# Mutating a minibinder against an AraC-type ligand-binding domain

The target was an AraC-type ligand-binding domain protein from Mesorhizobium sp., annotated as a transcription regulator.

Target sequence: MQQGPSSLMVAALRSIDHLPLEHRDKAWLDWFEELSLSASVDDQPIPRGTMHLRAANATTRLADVSGTPQRIVPMRRDHGILFALIVAGRGRLVAPHQAFDLADGDMMVLGTADDWSMTFRSDFRAFILQAAAGPLGARLGRSGIRLPKVLGV

Starting minibinder, 91 residues: MKIKLKANIYVFDGDNVQLLNGTISFDIKDEEKEEEKYEEAFLELLGIDPSDVYENAYFFSDEDEGVLAVALENDDDDEEMIFIRYKVIER

Backbone model:
């Protein structure tokens, strides 16, 4: 039954909260890998937040991620584009010659094969769209466009 | 029912990222799905022909806010990605 935004999301989503507790730590890491990202590993078996994840199509993934302070880096295996909107939280994005403070409302465009790290120093919530190599990714890879890009509110 | 949304609209055309801010109001019938109506409203606001939408995606986080992503392909093979964070401020 789709009776509103939350109901529609449940019909199309996987959620860490629906998994047995003993599976959540691994799922957190595995689901980040589906986004071509690697989150910091903790020796604690407790999940570092929750994630609602779905495929929008064969090449596009969507995630609503809520987490505790942690570090996120690209896996750097395949060329892809990641759009990330910071709904809430404070952090820092660092690349070889650039660094950006991150706050509520900031939008980032990142390459999943590029050298960057994102560290949240607070609890955070972010919407992520990850697109694999398709027309947009191929064009961006050929255009000489410089990533990362950050647009603040 | 009248809906008013506040939105931050992020337009990425491959070279640039632009931020647009605004509010939009429209009527919704009881039987209509809000997410479909929101997309229609934003496309109309931005002057975008629905037939130009190459791909869209919705990610709603709760009743009062969400994110819509729209990928467009224009006549010159330039792609645009539009990312809309919206909040419902009146129902």
């Amino acid at each position: 039954m789709q009776q509103g935004p939350s109901s529609l999301m449940v019909a199309a989503l996987r959620s860490i909260d629906h998994l047995p507790l003993e599976h959540r730590d691994k799922a957190w890491l595995d689901w980040f890998e589906e986004l071509s990202l690697s989150a910091s590993v903790d020796d604690q078996p407790i999940p570092r937040g929750t994630m609602h994840l779905r495929a929008a199509n064969a090449t596009t993934r969507l995630a609503d991620v809520s987490g505790t302070p942690q570090r996120i880096v690209p896996m750097r295996r395949d060329h892809g584009i990641l759009f990330a909107l910071i709904v809430a939280g404070r952090g820092r994005l660092v690349a070889p010659h650039q660094a950006f403070d991150l706050a509520d409302g900031d939008m980032m465009v990142l390459g999943t094969a590029d050298d960057w790290s994102m560290t949240f120093r607070s609890d955070f919530r972010a919407f992520i769209l990850q697109a694999a190599a398709g027309p947009l990714g191929a064009r961006l890879g050929r255009s000489g466009i410089r990533l990362p890009k950050v647009l603040g509110v | 029912m009248k809906i008013k949304l506040k939105a931050n609209i992020y337009v990425f055309d491959g070279d640039n990222v632009q931020l647009l801010n605004g509010t939009i109001s429209f009527d919704i019938k009881d039987e209509e799905k809000e997410e479909e109506k929101y997309e229609e409203a934003f496309l109309e606001l931005l002057g975008i022909d629905p037939s130009d939408v190459y791909e869209n995606a919705y990610f709603f986080s709760d009743e009062d806010e969400g994110v819509l992503a729209v990928a467009l392909e224009n006549d010159d093979d330039d792609e645009e990605m539009i990312f809309i964070r919206y909040k419902v401020i009146e129902r």

The site was a largely hydrophobic face of the target's strands, including L62, F83, L85, M107 and F127, bordered by a helix carrying L136 and R139. The binder met it with its own strands and loops. All structures and binding effects here are model predictions, and experiments might show otherwise.

Each variant was built on and compared with the reference, the best design up to that point.

## Variant 1: F59I

F59I ranked worse. The binder's F59 had rested against the target's L62, A63, D64 and F127, whereas the mutant could not be placed reliably, leaving the cause uncertain. The starting design remained the reference.

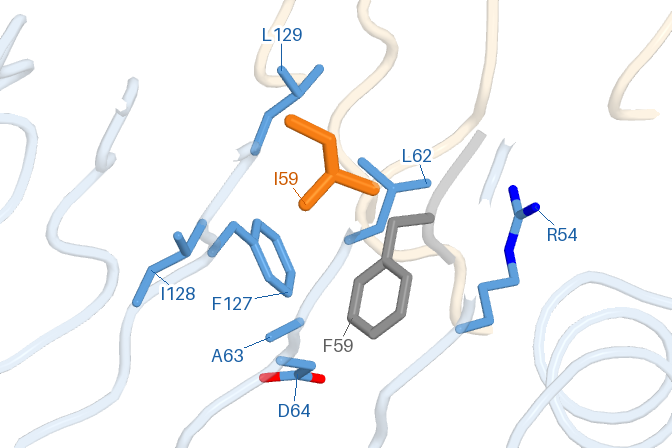
F59I laid onto the earlier design's pose near the target's L62 and F127, with the old side chain gray, the new one orange and target residues blue. Each close-up shows one of several predicted models, with close polar atoms joined by dashes; a bond that most other predictions lack is treated as absent in the text.

## Variant 2: A69F+E79L

A69F+E79L was predicted to bind better. On the binder's fourth strand, alanine had only grazed the target's L129; phenylalanine reached both L129 and L136. Loop residue 79 traded contact with the target's P135 and L136, including a hydrogen bond, for packing against R139 and L140. Covering more hydrophobic surface probably helped, although neither mutation was tested alone. Both were carried forward.

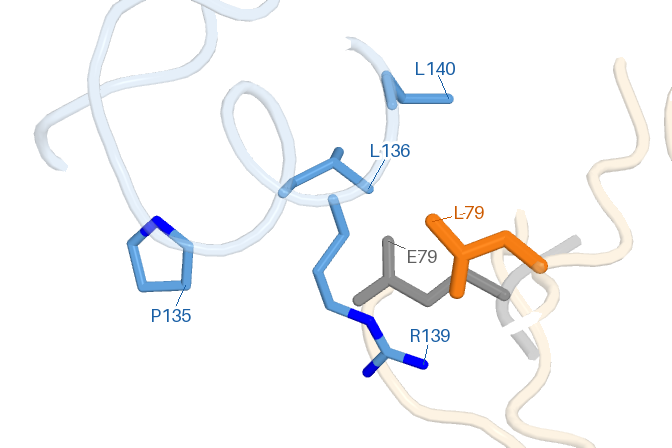
E79L beside the target's P135, L136, R139 and L140.

## Variant 3: A57F

A57F left the ranking about level. The larger loop residue reached the target's A56, T60, L62 and L136, but the binder's F69 lost L136, and its E55 lost a hydrogen bond to the target's T60. Gains and losses may have cancelled, and the mutation was dropped.

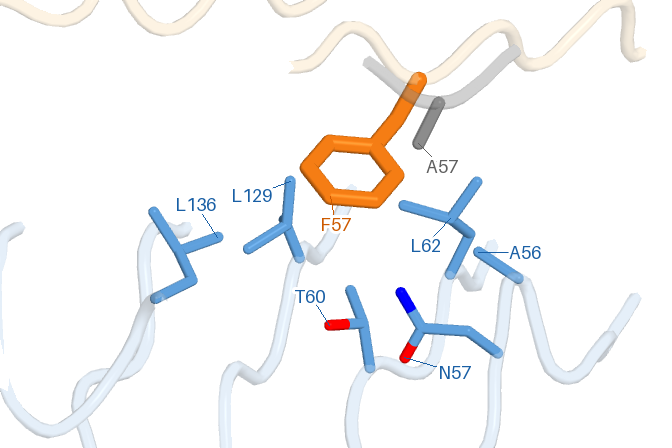
A57F among the target's A56, T60, L62 and L136.

## Variant 4: Y10H+F59R

Y10H+F59R ranked about the same and was not kept. On the binder's first strand, histidine retained the target's M107 and gained L151, but gave up L85 and the hydrogen bond to G105. Arginine lost phenylalanine's broad packing and made only a backbone hydrogen bond to the target's R54. The contacts did not explain why this was tolerated when F59I was not.

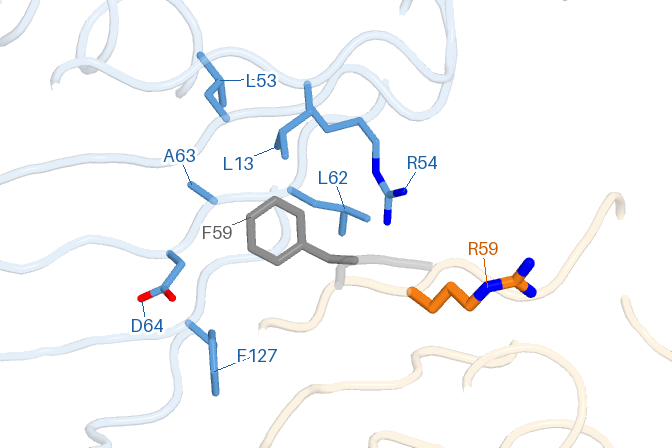
F59R near the target's R54, L62 and F127.

## Variant 5: Y10N+F83K+R85K

Y10N+F83K+R85K ranked far lower, and its binding position was uncertain. The original strand residues had together covered the target's F83, L85, V87, M107 and F127. Replacing aromatic rings with polar or charged groups plausibly suited this oily surface poorly, but no single mutation could be blamed. The reference stood.

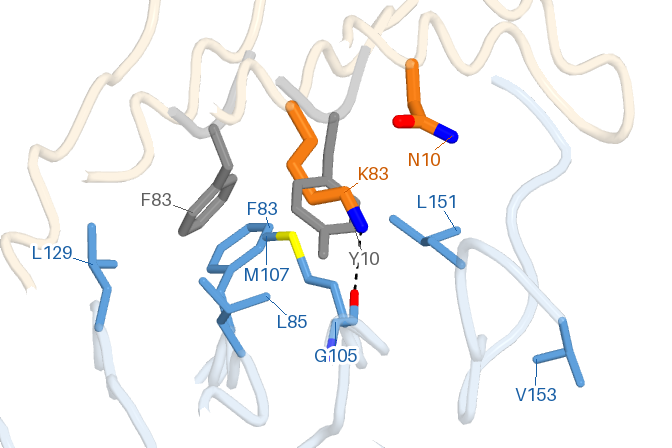
F83K and Y10N with the target's F83, L85, G105 and M107.

## Variant 6: F12I

With F12I, the design ranked higher. Phenylalanine on the first strand had touched the target's F83 and V109; isoleucine lay against L151 instead. Elsewhere, the binder's Y58 gained the target's T60 and L129, while some hydrogen bonds disappeared. The smaller, branched side chain may have let the sheet settle more favorably. This became the reference.

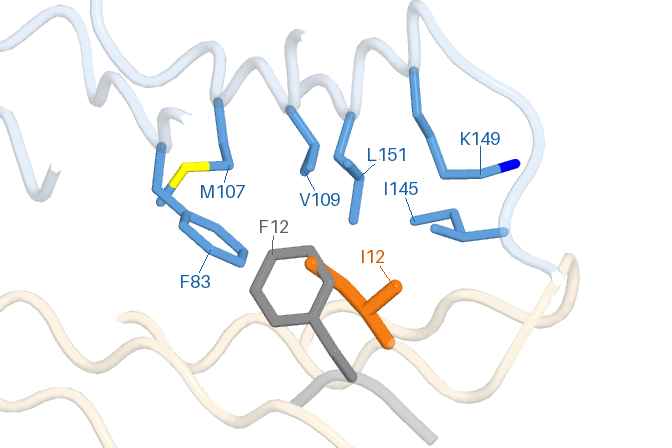
F12I among the target's F83, V109 and L151.

## Variant 7: E35D+F60I

E35D+F60I was predicted to bind worse and was discarded. Helix residue 35 made no lasting target contact in either form. In the reference model, third-strand F60 now occupied the patch earlier covered by F59. Isoleucine kept the target's L62, A63 and F127 but lost L13, H52 and D64. Reduced coverage was the likelier cause, though it was not isolated.

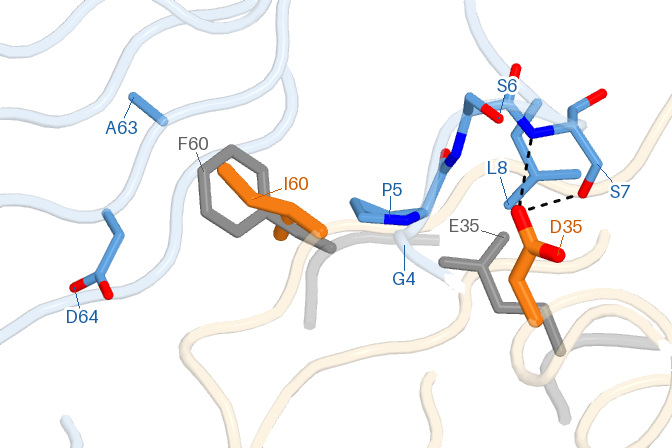
F60I and E35D, with the target's G4 to L8, A63 and D64.

## Variant 8: L19I+L79D+R85H

L19I+L79D+R85H ranked better. On the second strand, I19 extended contact from the target's V153 to L151 and G152. D79 gave up the target's L140 but formed a salt bridge with R139, and fifth-strand H85 kept the target's L85 while exchanging V87 for F127. Closer packing and charge pairing could each have contributed. All three were retained.

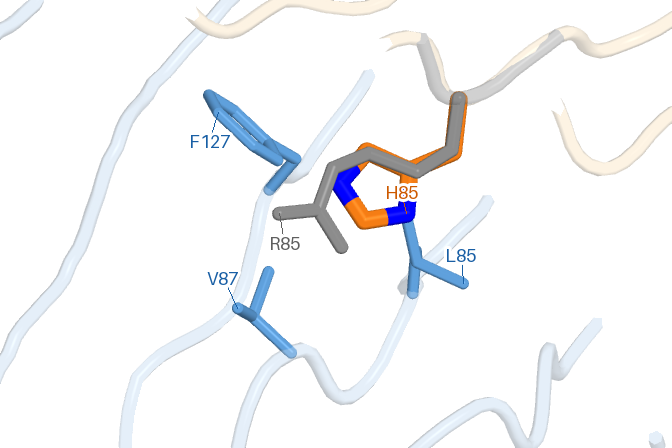
R85H beside the target's L85, V87 and F127.

## Variant 9: N16D+V17S+D77G

N16D+V17S+D77G made no appreciable difference to the ranking. On the second strand, D16 brushed the target's K149, while S17 lost that residue but kept L151. Glycine removed a faint loop contact with the target's R142. The binder also shifted, obscuring individual effects, and the reference was unchanged.

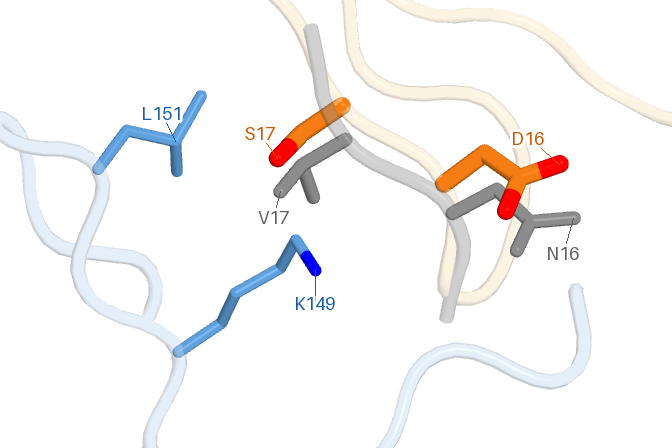
V17S and N16D near the target's K149 and L151.

## Variant 10: D62S

D62S was predicted to bind about as well as the reference. The third-strand aspartate had formed a salt bridge with the target's R125 but sat near the like-charged D64. Serine hydrogen-bonded to that D64 and touched F127. Relief of repulsion may have offset the lost salt bridge. The mutation was not adopted here.

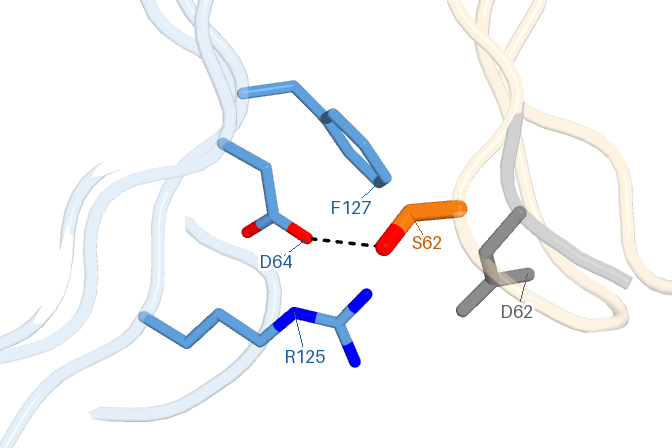
D62S with the target's D64, R125 and F127.

## Variant 11: N8R

N8R ranked essentially level and was set aside. The longer first-strand side chain turned a glancing contact with the target's V153 into packing, but its charge found no partner.

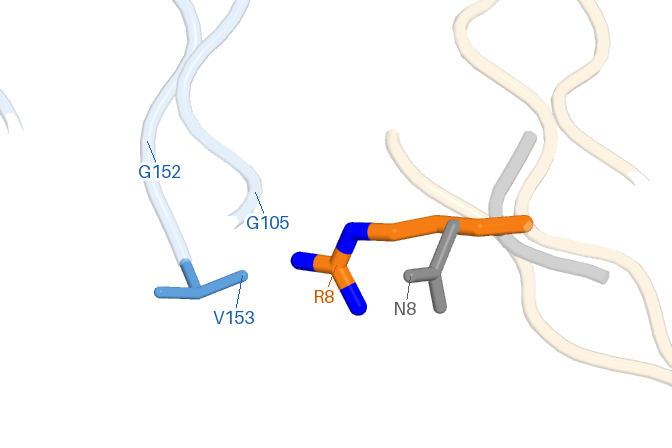
N8R near the target's G152 and V153.

## Variant 12: Y58T+F60Y+D79F

Y58T+F60Y+D79F ranked lower. T58 gained the target's L62 but lost T60, L136 and the hydrogen bond to N57. Y60 hydrogen-bonded to the target's D64 while losing R54 and A63, and F79 exchanged the R139 salt bridge for contact with L140. The losses apparently outweighed the gains, though their shares were unknown. None was kept.

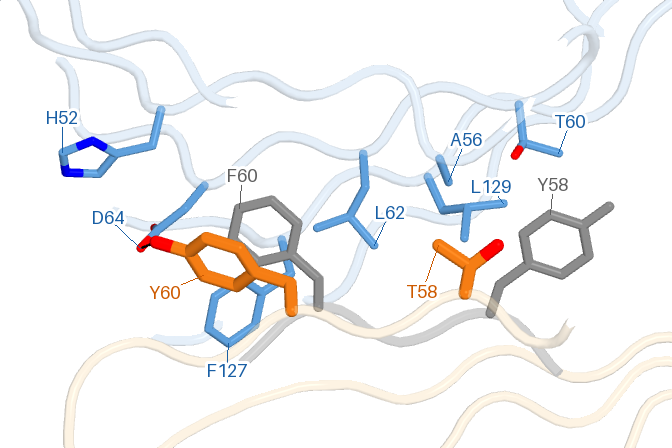
F60Y and Y58T with the target's A56, T60, L62, D64 and F127.

## Variant 13: I84V

For I84V, predicted binding was about unchanged. Neither side chain at this fifth-strand position touched the target consistently, so removing a methylene group probably mattered little. The reference stood.

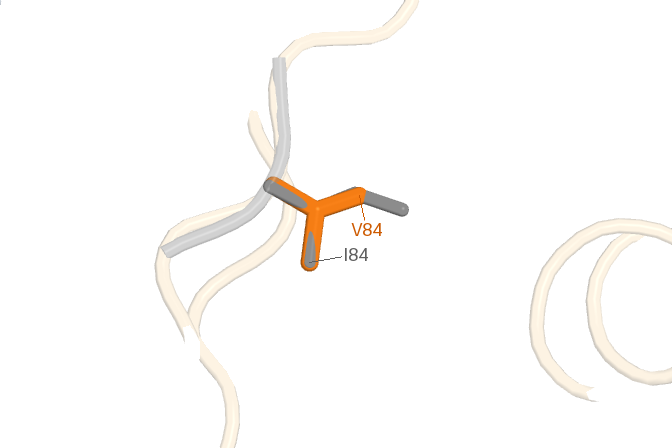
I84V, with no target residue close enough to be drawn.

## Variant 14: D62S+Y86W

D62S+Y86W ranked higher and became the reference. S62 again replaced the salt bridge to the target's R125 with a hydrogen bond to D64 and packing on F127. Since D62S alone had been neutral, the gain pointed to Y86W or to the combination. Fifth-strand residue 86 had no sustained target contact before or after, so the interface did not explain its contribution.

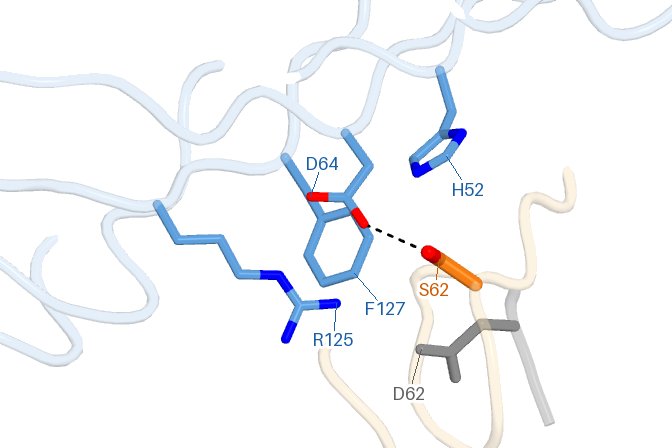
D62S beside the target's H52, D64, R125 and F127.

## Variant 15: E73K+D77G

E73K+D77G was predicted to bind worse. Neither original loop residue had a persistent target contact in the reference, but K73 now grazed the target's R139. The binder shifted, and its Y54 lost a hydrogen bond to the target's P135. Making this loop less acidic near an arginine may have been unfavorable. Both mutations were dropped.

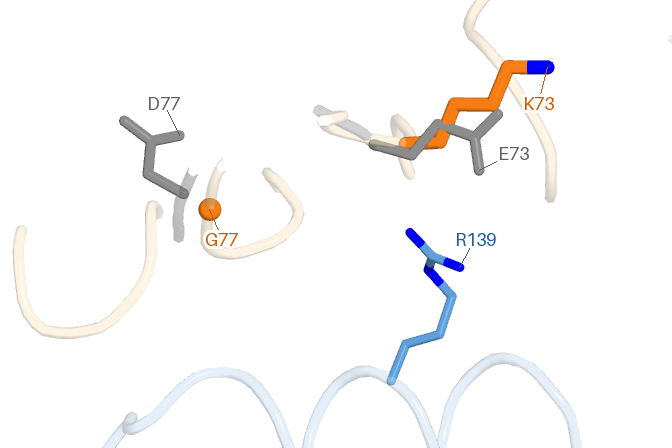
E73K and D77G with the target's R139.

## Variant 16: D15S+Y58W+A71Q

D15S+Y58W+A71Q ranked worse and was not retained. Loop residue S15 lost aspartate's salt bridges to the target's R146 and K149. W58 lost the target's L136 and the hydrogen bond to N57, while fourth-strand Q71 replaced packing on R139 with a hydrogen bond. The missing charge pairs offered a plausible but unisolated explanation.

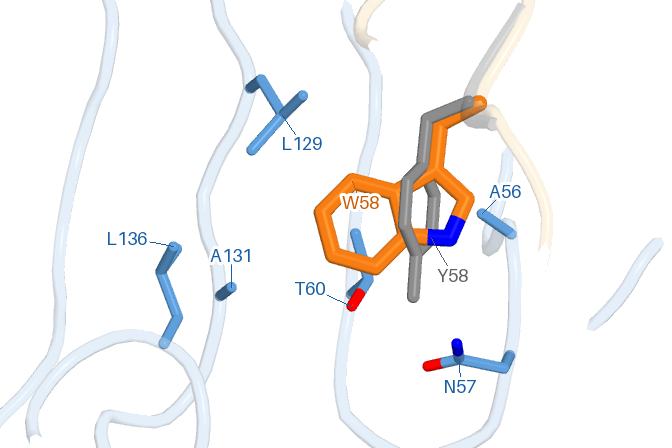
Y58W among the target's A56, N57, T60, L129 and L136.

## The final design

The best design was variant 14, carrying F12I+L19I+D62S+A69F+E79D+R85H+Y86W relative to the start. It ranked far better than the starting design, and its interface was predicted with confidence.

Final sequence: MKIKLKANIYVIDGDNVQILNGTISFDIKDEEKEEEKYEEAFLELLGIDPSDVYENAYFFSSEDEGVLFVALENDDDDDEMIFIHWKVIER

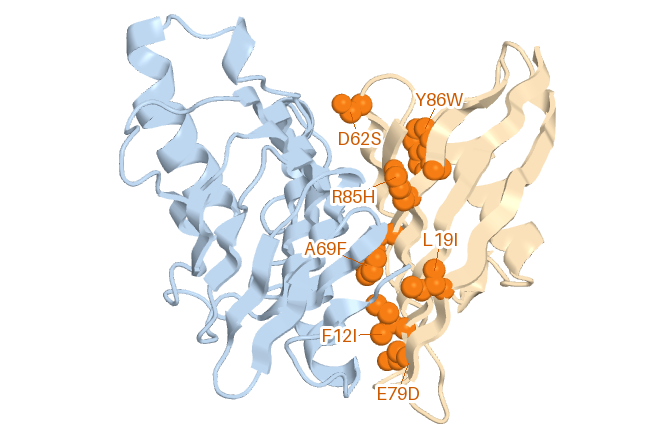
The final complex, with the target pale blue, the binder pale orange and side chains that differ from the start as orange spheres.

## What the target wants from a binder

The predictions favored a sheet with an aromatic center. The binder's F60 covered the target's L62 and F127, Y58 and F69 covered L129 and L136, and Y10 and F83 covered L85 and M107. Aliphatic residues at binder positions 12, 17 and 19 suited the target's L151 edge, with isoleucine preferred over phenylalanine at 12.

Around this center, the favored design matched the target's charges: binder D15 paired with R146 and K149, E65 with R125, and D79 with R139. Neutral S62 sat beside the target's acidic D64, although it brought no gain alone.

Mostly on the evidence of combined mutations, the predictions argued against replacing binder residues 58, 60 or 83, removing the acid at 15, or placing a positive charge near the target's R139. Extra contact alone, as at binder positions 8 and 57, was not enough to improve predicted binding.